Reading an antibody interface with a bacterial DUF4387 protein

The starting design is an antibody Fv that sits across helices, a loop and a strand of its target, a bacterial DUF4387 domain-containing protein. All structures here are modelled, and every effect on binding is predicted rather than measured.

Target sequence: MTQLSEVATDIRSKNAGPFWITVDVFLPDEETYHRATTSSLTDPLAIGAQFSVDPDHIRVFPLPELRVIKISLPRPRAQGSRGERDMHAGQQFVPLLGIHIGS

Starting design: VH: EVQLVESGGGLVKPGGSLRLSCAASGFNIGRKQMHWVRQTPEKRLEWVATINMDNGLTYFPDSVKGRFTISRDNAKNSLYLQMNSLRAEDTAVYYCARLLYIPPPYPDNNNDVWGQGTTVTVSS VL: DIVMTQTPLSLSVTPGQPASISCKSSQRLVFPNDTTLLNWYLQKPGQSPQLLIYYVSKRFSGVPDRFSGSGSGTDFTLKISRVEAEDVGVYYCMQVNEKPFTFGGGTKVEIK

The two are predicted to dock like this:
Amino acid sequence: MTQLSEVATDIRSKNAGPFWITVDVFLPDEETYHRATTSSLTDPLAIGAQFSVDPDHIRVFPLPELRVIKISLPRPRAQGSRGERDMHAGQQFVPLLGIHIGS
Amino acid sequence: EVQLVESGGGLVKPGGSLRLSCAASGFNIGRKQMHWVRQTPEKRLEWVATINMDNGLTYFPDSVKGRFTISRDNAKNSLYLQMNSLRAEDTAVYYCARLLYIPPPYPDNNNDVWGQGTTVTVSS
Amino acid sequence: DIVMTQTPLSLSVTPGQPASISCKSSQRLVFPNDTTLLNWYLQKPGQSPQLLIYYVSKRFSGVPDRFSGSGSGTDFTLKISRVEAEDVGVYYCMQVNEKPFTFGGGTKVEIK
Repeated sequence: MTQLSEVATDIRSKNAGPFWITVDVFLPDEETYHRATTSSLTDPLAIGAQFSVDPDHIRVFPLPELRVIKISLPRPRAQGSRGERDMHAGQQFVPLLGIHIGS
Repeated sequence: EVQLVESGGGLVKPGGSLRLSCAASGFNIGRKQMHWVRQTPEKRLEWVATINMDNGLTYFPDSVKGRFTISRDNAKNSLYLQMNSLRAEDTAVYYCARLLYIPPPYPDNNNDVWGQGTTVTVSS
Repeated sequence: DIVMTQTPLSLSVTPGQPASISCKSSQRLVFPNDTTLLNWYLQKPGQSPQLLIYYVSKRFSGVPDRFSGSGSGTDFTLKISRVEAEDVGVYYCMQVNEKPFTFGGGTKVEIK
């Protein structure tokens, strides 16, 4: 059982205007890229549940030439206590770290 | 009103092929994640395929991976399941489904919808 | 794969009495934000499955409040506070936390 955090070479997120973020997931080889594209990482249902975002607004772009998976979503609302908001999109990918991408 | 209607089931010999159809009404099938779920004669429910909205990525359990293909035709508002290399264990009632994925507290009306099913029998 | 184990396999219930159905997963069903995608379905005789409960405990639109869901981690429960004749059928839990999506084996509820 392998988590995304254990195999991705890099994960980056940034604001795309005031209402959207993008997350880029960089993978080390073709085998890992293929496993990631057939996992919950590319499933808007799983992404939406983890970010508490309507999956209809999530877009997933597999970029095989770069071995990158790009995810576009509305800026998530805060979870937990009112004081635990992430002010920078650079940390918004944390909910994805625990997604299992197969063996 | 949201409805899903399956068709195309029947009797087929092991090793054969069959294509199931699912006609959707009341919503745009290309904008929703869609699934096939089957119910065996023993009444077990098994997920067998998913197709994502928009980008068309597909997902399958190992039991059918490489033998089944899921697709849709947005112009006909229809979902398909192509089943190849059929085995006796593929005998089931096949349901087309739109499963609920909207987080609370958003409205959930008509966000979980199943068809009535179409029967596939794989037998010599 | 996550195995979902339901108990009991069947229940015979006097009308108006409560019923409780257990669903246990072979591994924890939790996302980092503490959500769990665990659904309950009822399949009435001759019908397709219909959603009762999603996100462990949220009742789907139109589901009577005699149905309640609870649980966390690996242990989940569906309760019917007072069983009515229309509640007869087979109940299934389903995890949607990770692929492959998997169902419990079902619990048949009937009136005695």

Heavy-chain residues carry H:, light-chain residues L:, and target residues no prefix; numbering is sequential along each chain. In CDR-H2, H:D54 forms a salt bridge with R59, H:N55 hydrogen-bonds to the V60 backbone, and H:L57 rests against T42 and P62. In CDR-H3, H:Y101 lies on L45. H:K32 pairs with D56 and L:K99 with D43, while CDR-L1 covers A46, A49 and Q50. Each mutant is compared with the parent sequence, the best design so far.

What does H:Y101R do? It is expected to enhance affinity and joins the parent sequence. Arginine keeps the tyrosine's contact with L45 and adds a salt bridge to D43. Its long hydrocarbon stem and positive tip seem well suited to a leucine lying near an acid.

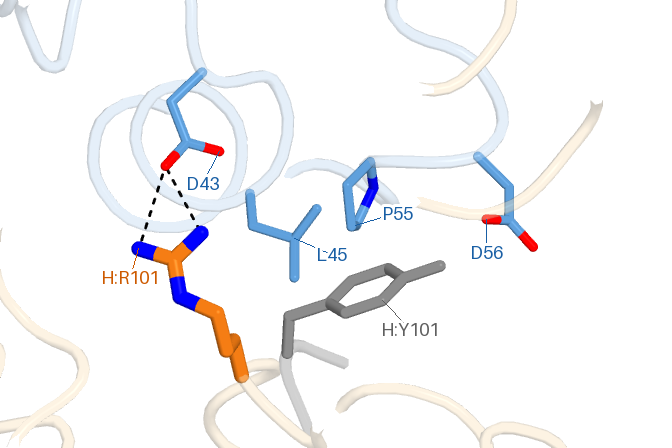
H:Y101R, with the old side chain in gray, the new one in orange, and target residues D43, L45, P55 and D56 in blue. Here and below, any dashes link polar atoms that lie close in one sampled model; the description keeps to bonds found in a majority of the models.

How does H:N109H, farther along CDR-H3, fare? Predicted affinity is essentially unchanged, and the parent sequence stays. Neither asparagine nor histidine makes lasting contact with the target.

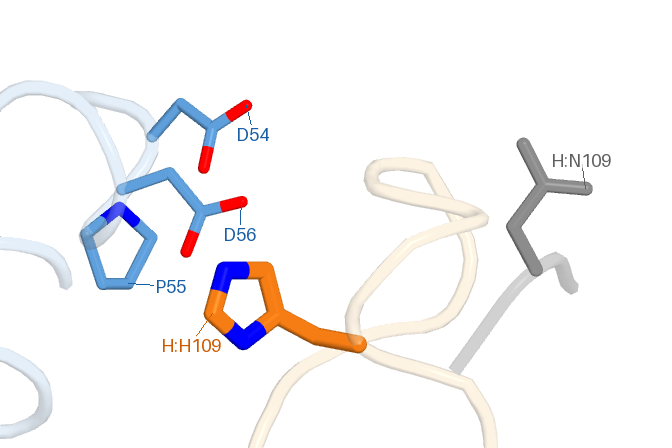
H:N109H near D54, P55 and D56, with the old binder laid onto the new pose.

What follows from H:N55F + H:R101L? The pair is strongly disfavored by the calculation. It replaces both the asparagine bonded to the V60 backbone and the arginine paired with D43. Losing these polar groups may be the cause, but the mutant has no reliable binding position, and the mutations cannot be judged separately.

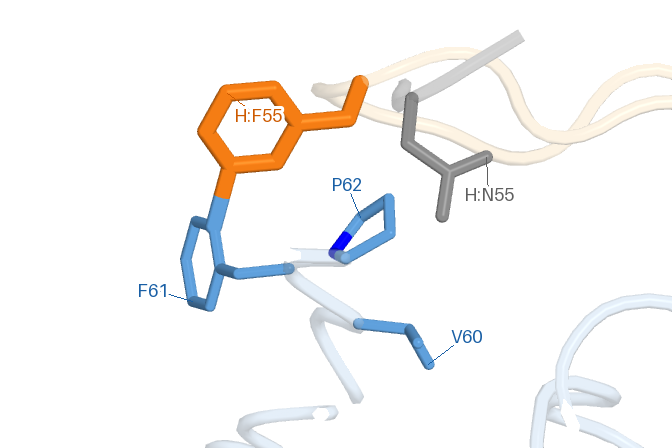
H:N55F beside V60, F61 and P62.

And H:D54E + H:Y106L? The modelled interface improves, and both mutations enter the parent sequence. Glutamate keeps the salt bridge to R59, whereas leucine gives up the tyrosine's hydrogen bond to the S52 backbone and its packing against V53 and D54. The binder shifts, bringing H:N55 against P62 and H:L57 against T37, while H:K32 and H:Q33 lose contacts. This mutant alone cannot say which mutation helps.

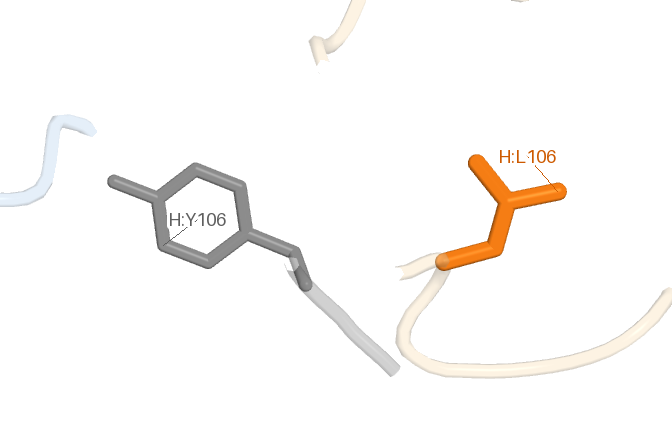
H:Y106L, with the old binder laid onto the new pose and no target residue close enough to draw.

Does H:T58Q matter? The calculation is largely indifferent, so threonine stays. Both side chains only graze T38.

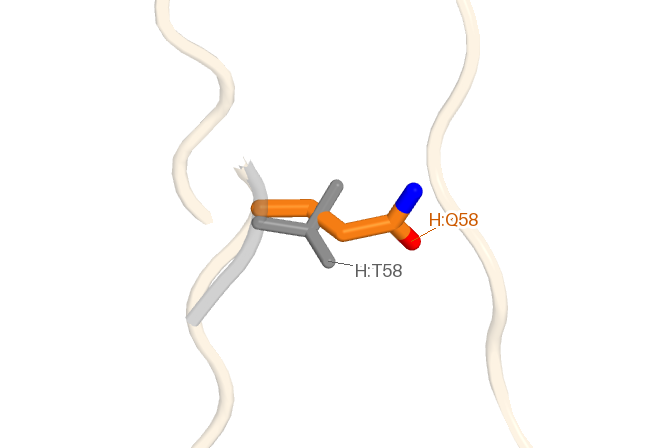
H:T58Q, with no target residue close enough to draw.

What happens with H:R101H? It is expected to reduce affinity sharply. Histidine loses the salt bridge to D43 and only brushes L45, probably because it is shorter and mostly uncharged at neutral pH. L:K99 picks up D43, apparently without making up the loss.

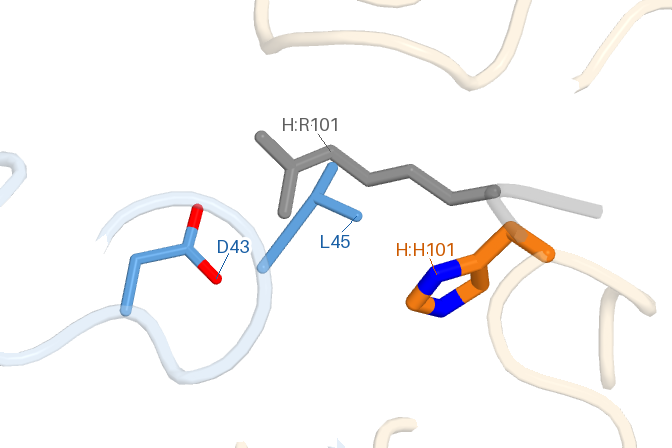
H:R101H beside D43 and L45.

How does the light chain respond to L:L37E? This mutant is heavily disfavored by the calculation. The CDR-L1 leucine lies just at the edge of L45, and with glutamate the binder cannot be placed with confidence. A charge beside that nonpolar residue may be costly, though so slight a contact does not fully explain the drop.

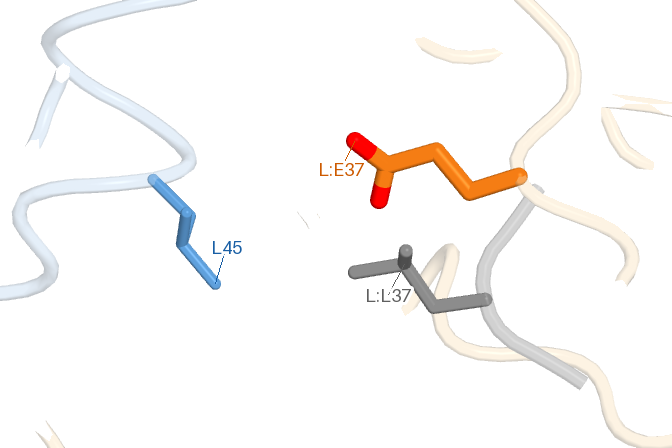
L:L37E beside L45.

What about H:L57W? It is expected to reduce affinity greatly. Leucine nestles among T37, T42 and P62, while the tryptophan mutant settles into no dependable pose. The double ring is plausibly too large for this spot.

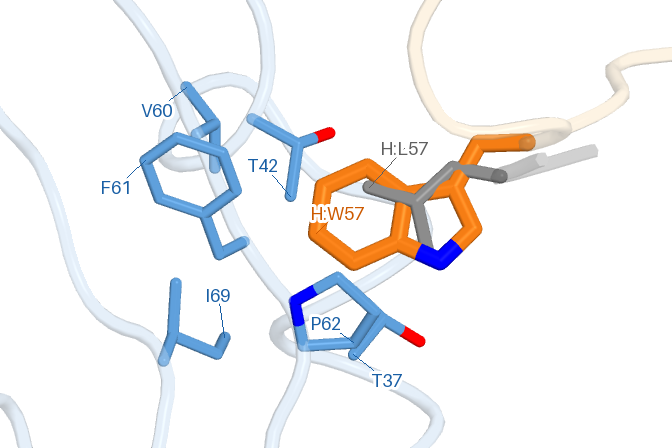
H:L57W among T37, T42, V60, F61, P62 and I69.

Where does H:R101Y, a return to the starting residue, lead? The modelled interface deteriorates badly. Tyrosine lies against L45 and P55 but cannot form the salt bridge to D43. The binder moves, and H:N55 comes off P62.

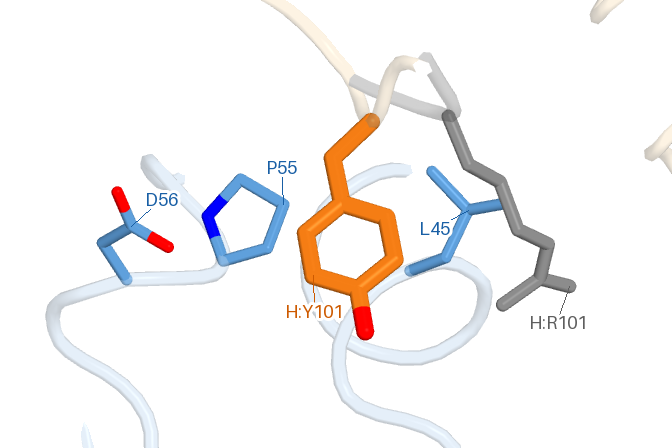
H:R101Y near L45, P55 and D56, with the old binder laid onto the new pose.

How does H:R101I compare with the parent sequence? It is disfavored by the calculation, though less severely than histidine or tyrosine. In a shifted pose, isoleucine holds on to L45 but has no charge to offer D43. Nonpolar contact seems to do only part of the job, and arginine stays.

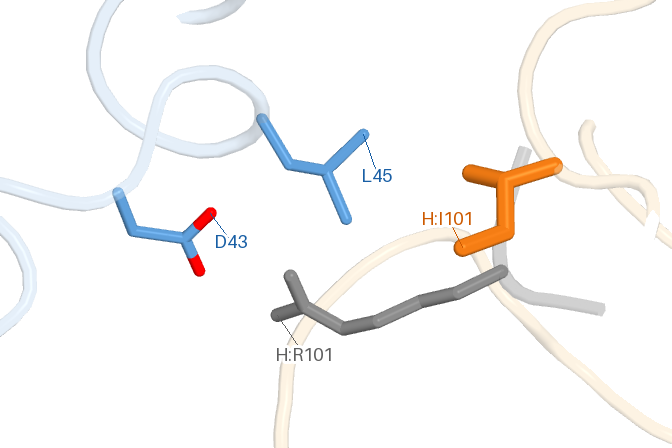
H:R101I beside D43 and L45.

What comes of H:L106Y, another return to a starting residue? It is favored by the calculation and becomes part of the parent sequence. Where leucine makes no lasting contact, tyrosine hydrogen-bonds to the backbone of S52 and V53 and lies along V53, D54 and P55. This design differs from the H:Y101R mutant only by H:D54E, so the earlier pair's gain appears to belong to the glutamate.

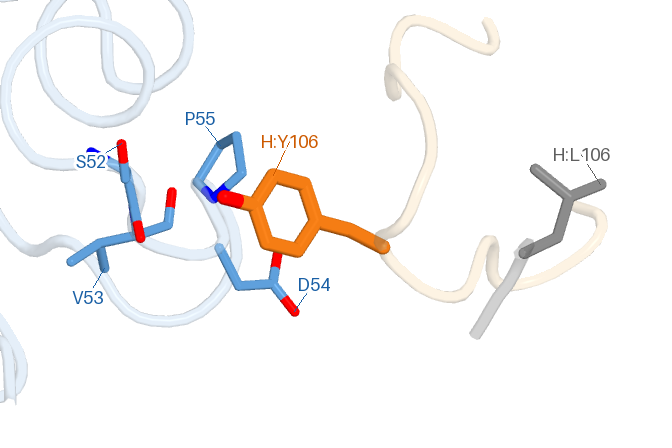
H:L106Y near S52, V53, D54 and P55, with the old binder laid onto the new pose.

What does H:N109H do in this background? The modelled interface holds about level, and the mutation is not kept. Asparagine only skims D56 and histidine has no stable partner, so little seems to be at stake.

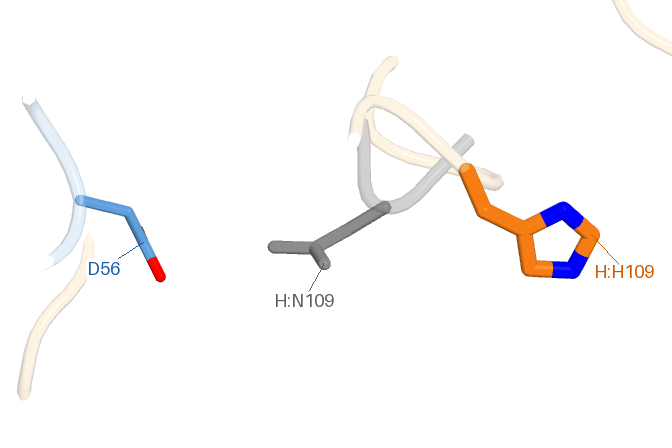
H:N109H beside D56.

And H:R101Y, now that H:Y106 is back? It is again expected to reduce affinity steeply. Contact with L45 survives, but the salt bridge to D43 goes. As the binder shifts, H:P103 leaves L45 and H:Y106 leaves P55, suggesting that arginine also helps position the rest of CDR-H3.

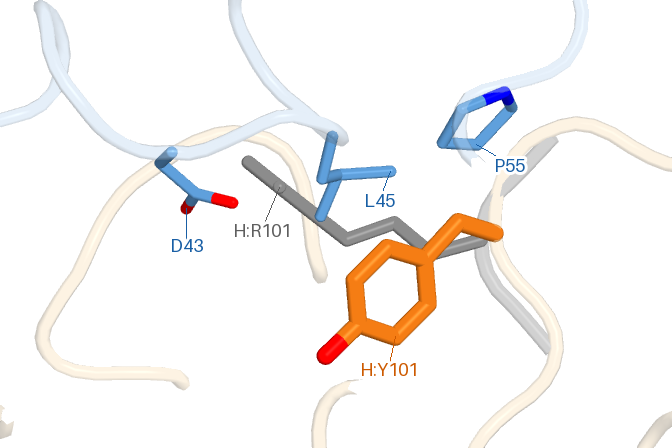
H:R101Y near D43, L45 and P55, with the old binder laid onto the new pose.

What is the effect of H:N55P + H:L57Y? The modelled interface deteriorates severely. Proline loses the hydrogen bond to V60 and the packing against P62. Tyrosine still meets T37 and P62 and adds a hydrogen bond to T37, but lets go of T42. The pose changes, and H:E54 parts from R59. Either mutation, or both, could be responsible.

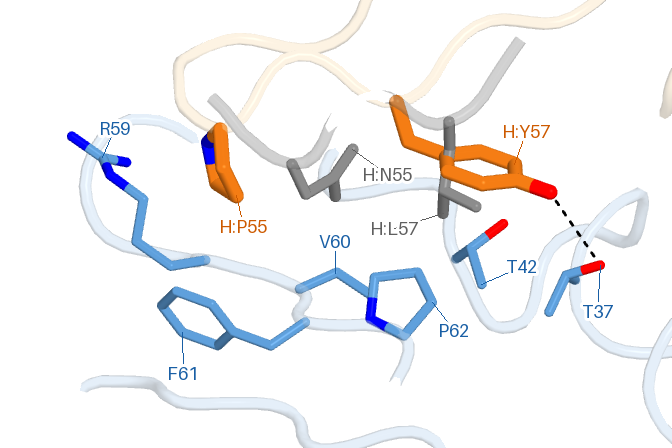
H:N55P + H:L57Y among T37, T42, R59, V60, F61 and P62.

How does H:L57S turn out? Serine is strongly disfavored by the calculation. Of leucine's contacts with T37, T42 and P62, only a faint touch on P62 remains. Serine is probably too small to fill the space.

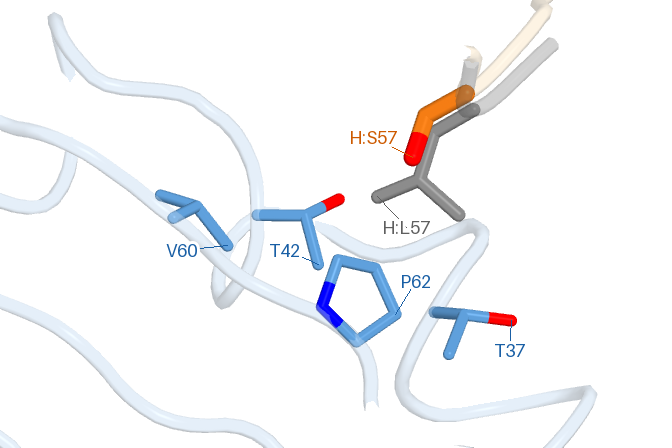
H:L57S among T37, T42, V60 and P62.

What should we expect of H:E54W + L:N33I? Together they are expected to reduce affinity by a wide margin. Tryptophan removes the charge that pairs with R59, and isoleucine replaces an asparagine that hardly reaches A49. No trustworthy pose emerges, so the lost salt bridge is only a possible cause, and neither mutation is tested alone.

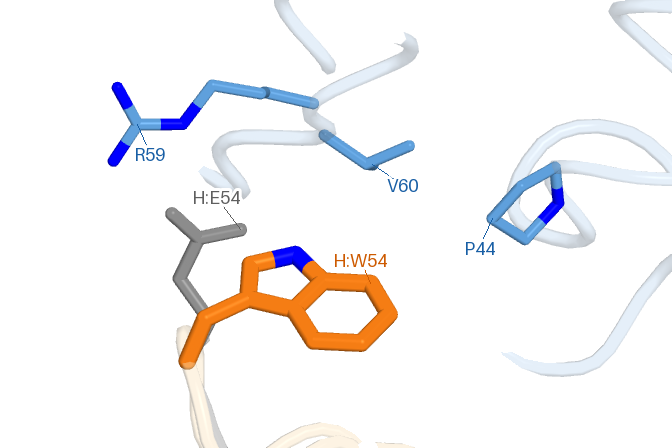
H:E54W near P44, R59 and V60, with the mutant laid onto the earlier design's pose.

Where does H:L57E stand? It is disfavored by the calculation, falling far below the parent sequence, and its placement on the target is uncertain. Burying a charge where leucine meets T37, T42 and P62 is likely to be expensive.

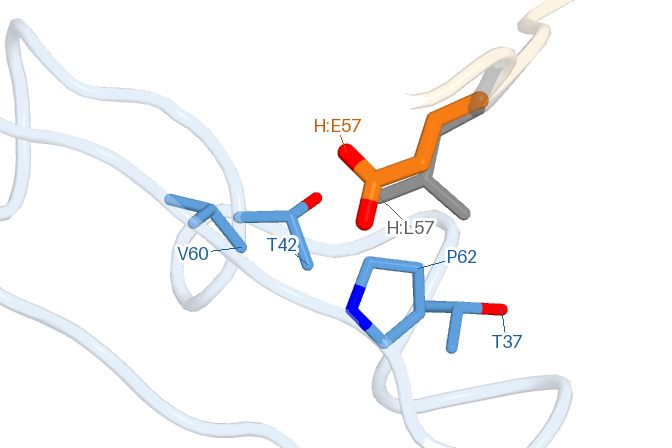
H:L57E near T37, T42, V60 and P62, with the mutant laid onto the earlier design's pose.

The best design of the series carries H:D54E + H:Y101R. Its interface is modelled with confidence, and its predicted binding is far better than that of the start.

Final design: VH: EVQLVESGGGLVKPGGSLRLSCAASGFNIGRKQMHWVRQTPEKRLEWVATINMENGLTYFPDSVKGRFTISRDNAKNSLYLQMNSLRAEDTAVYYCARLLRIPPPYPDNNNDVWGQGTTVTVSS VL: DIVMTQTPLSLSVTPGQPASISCKSSQRLVFPNDTTLLNWYLQKPGQSPQLLIYYVSKRFSGVPDRFSGSGSGTDFTLKISRVEAEDVGVYYCMQVNEKPFTFGGGTKVEIK

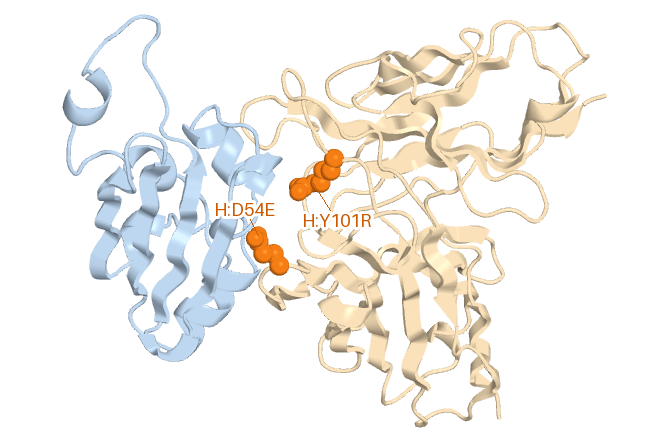
The final complex, with the target in pale blue, the binder in pale orange, and side chains that differ from the start as orange spheres.

Against this target, the predictions favor a CDR-H3 with arginine at H:101, reaching D43 while lying on L45, and tyrosine at H:106, offering a ring and hydrogen bonds to the stretch from S52 to P55. In CDR-H2 they favor an acid facing R59 at H:54, glutamate over aspartate, and a medium-sized nonpolar leucine at H:57 against T37, T42 and P62. H:N55 supplies a hydrogen bond to the V60 backbone, though it is never varied alone.

The calculations argue against giving up the positive charge at H:101, putting a bulky, tiny or acidic residue at H:57, or placing an acid at L:37 beside L45. The substitutions tried at H:58 and H:109, on the fringe of the interface, make little predicted difference.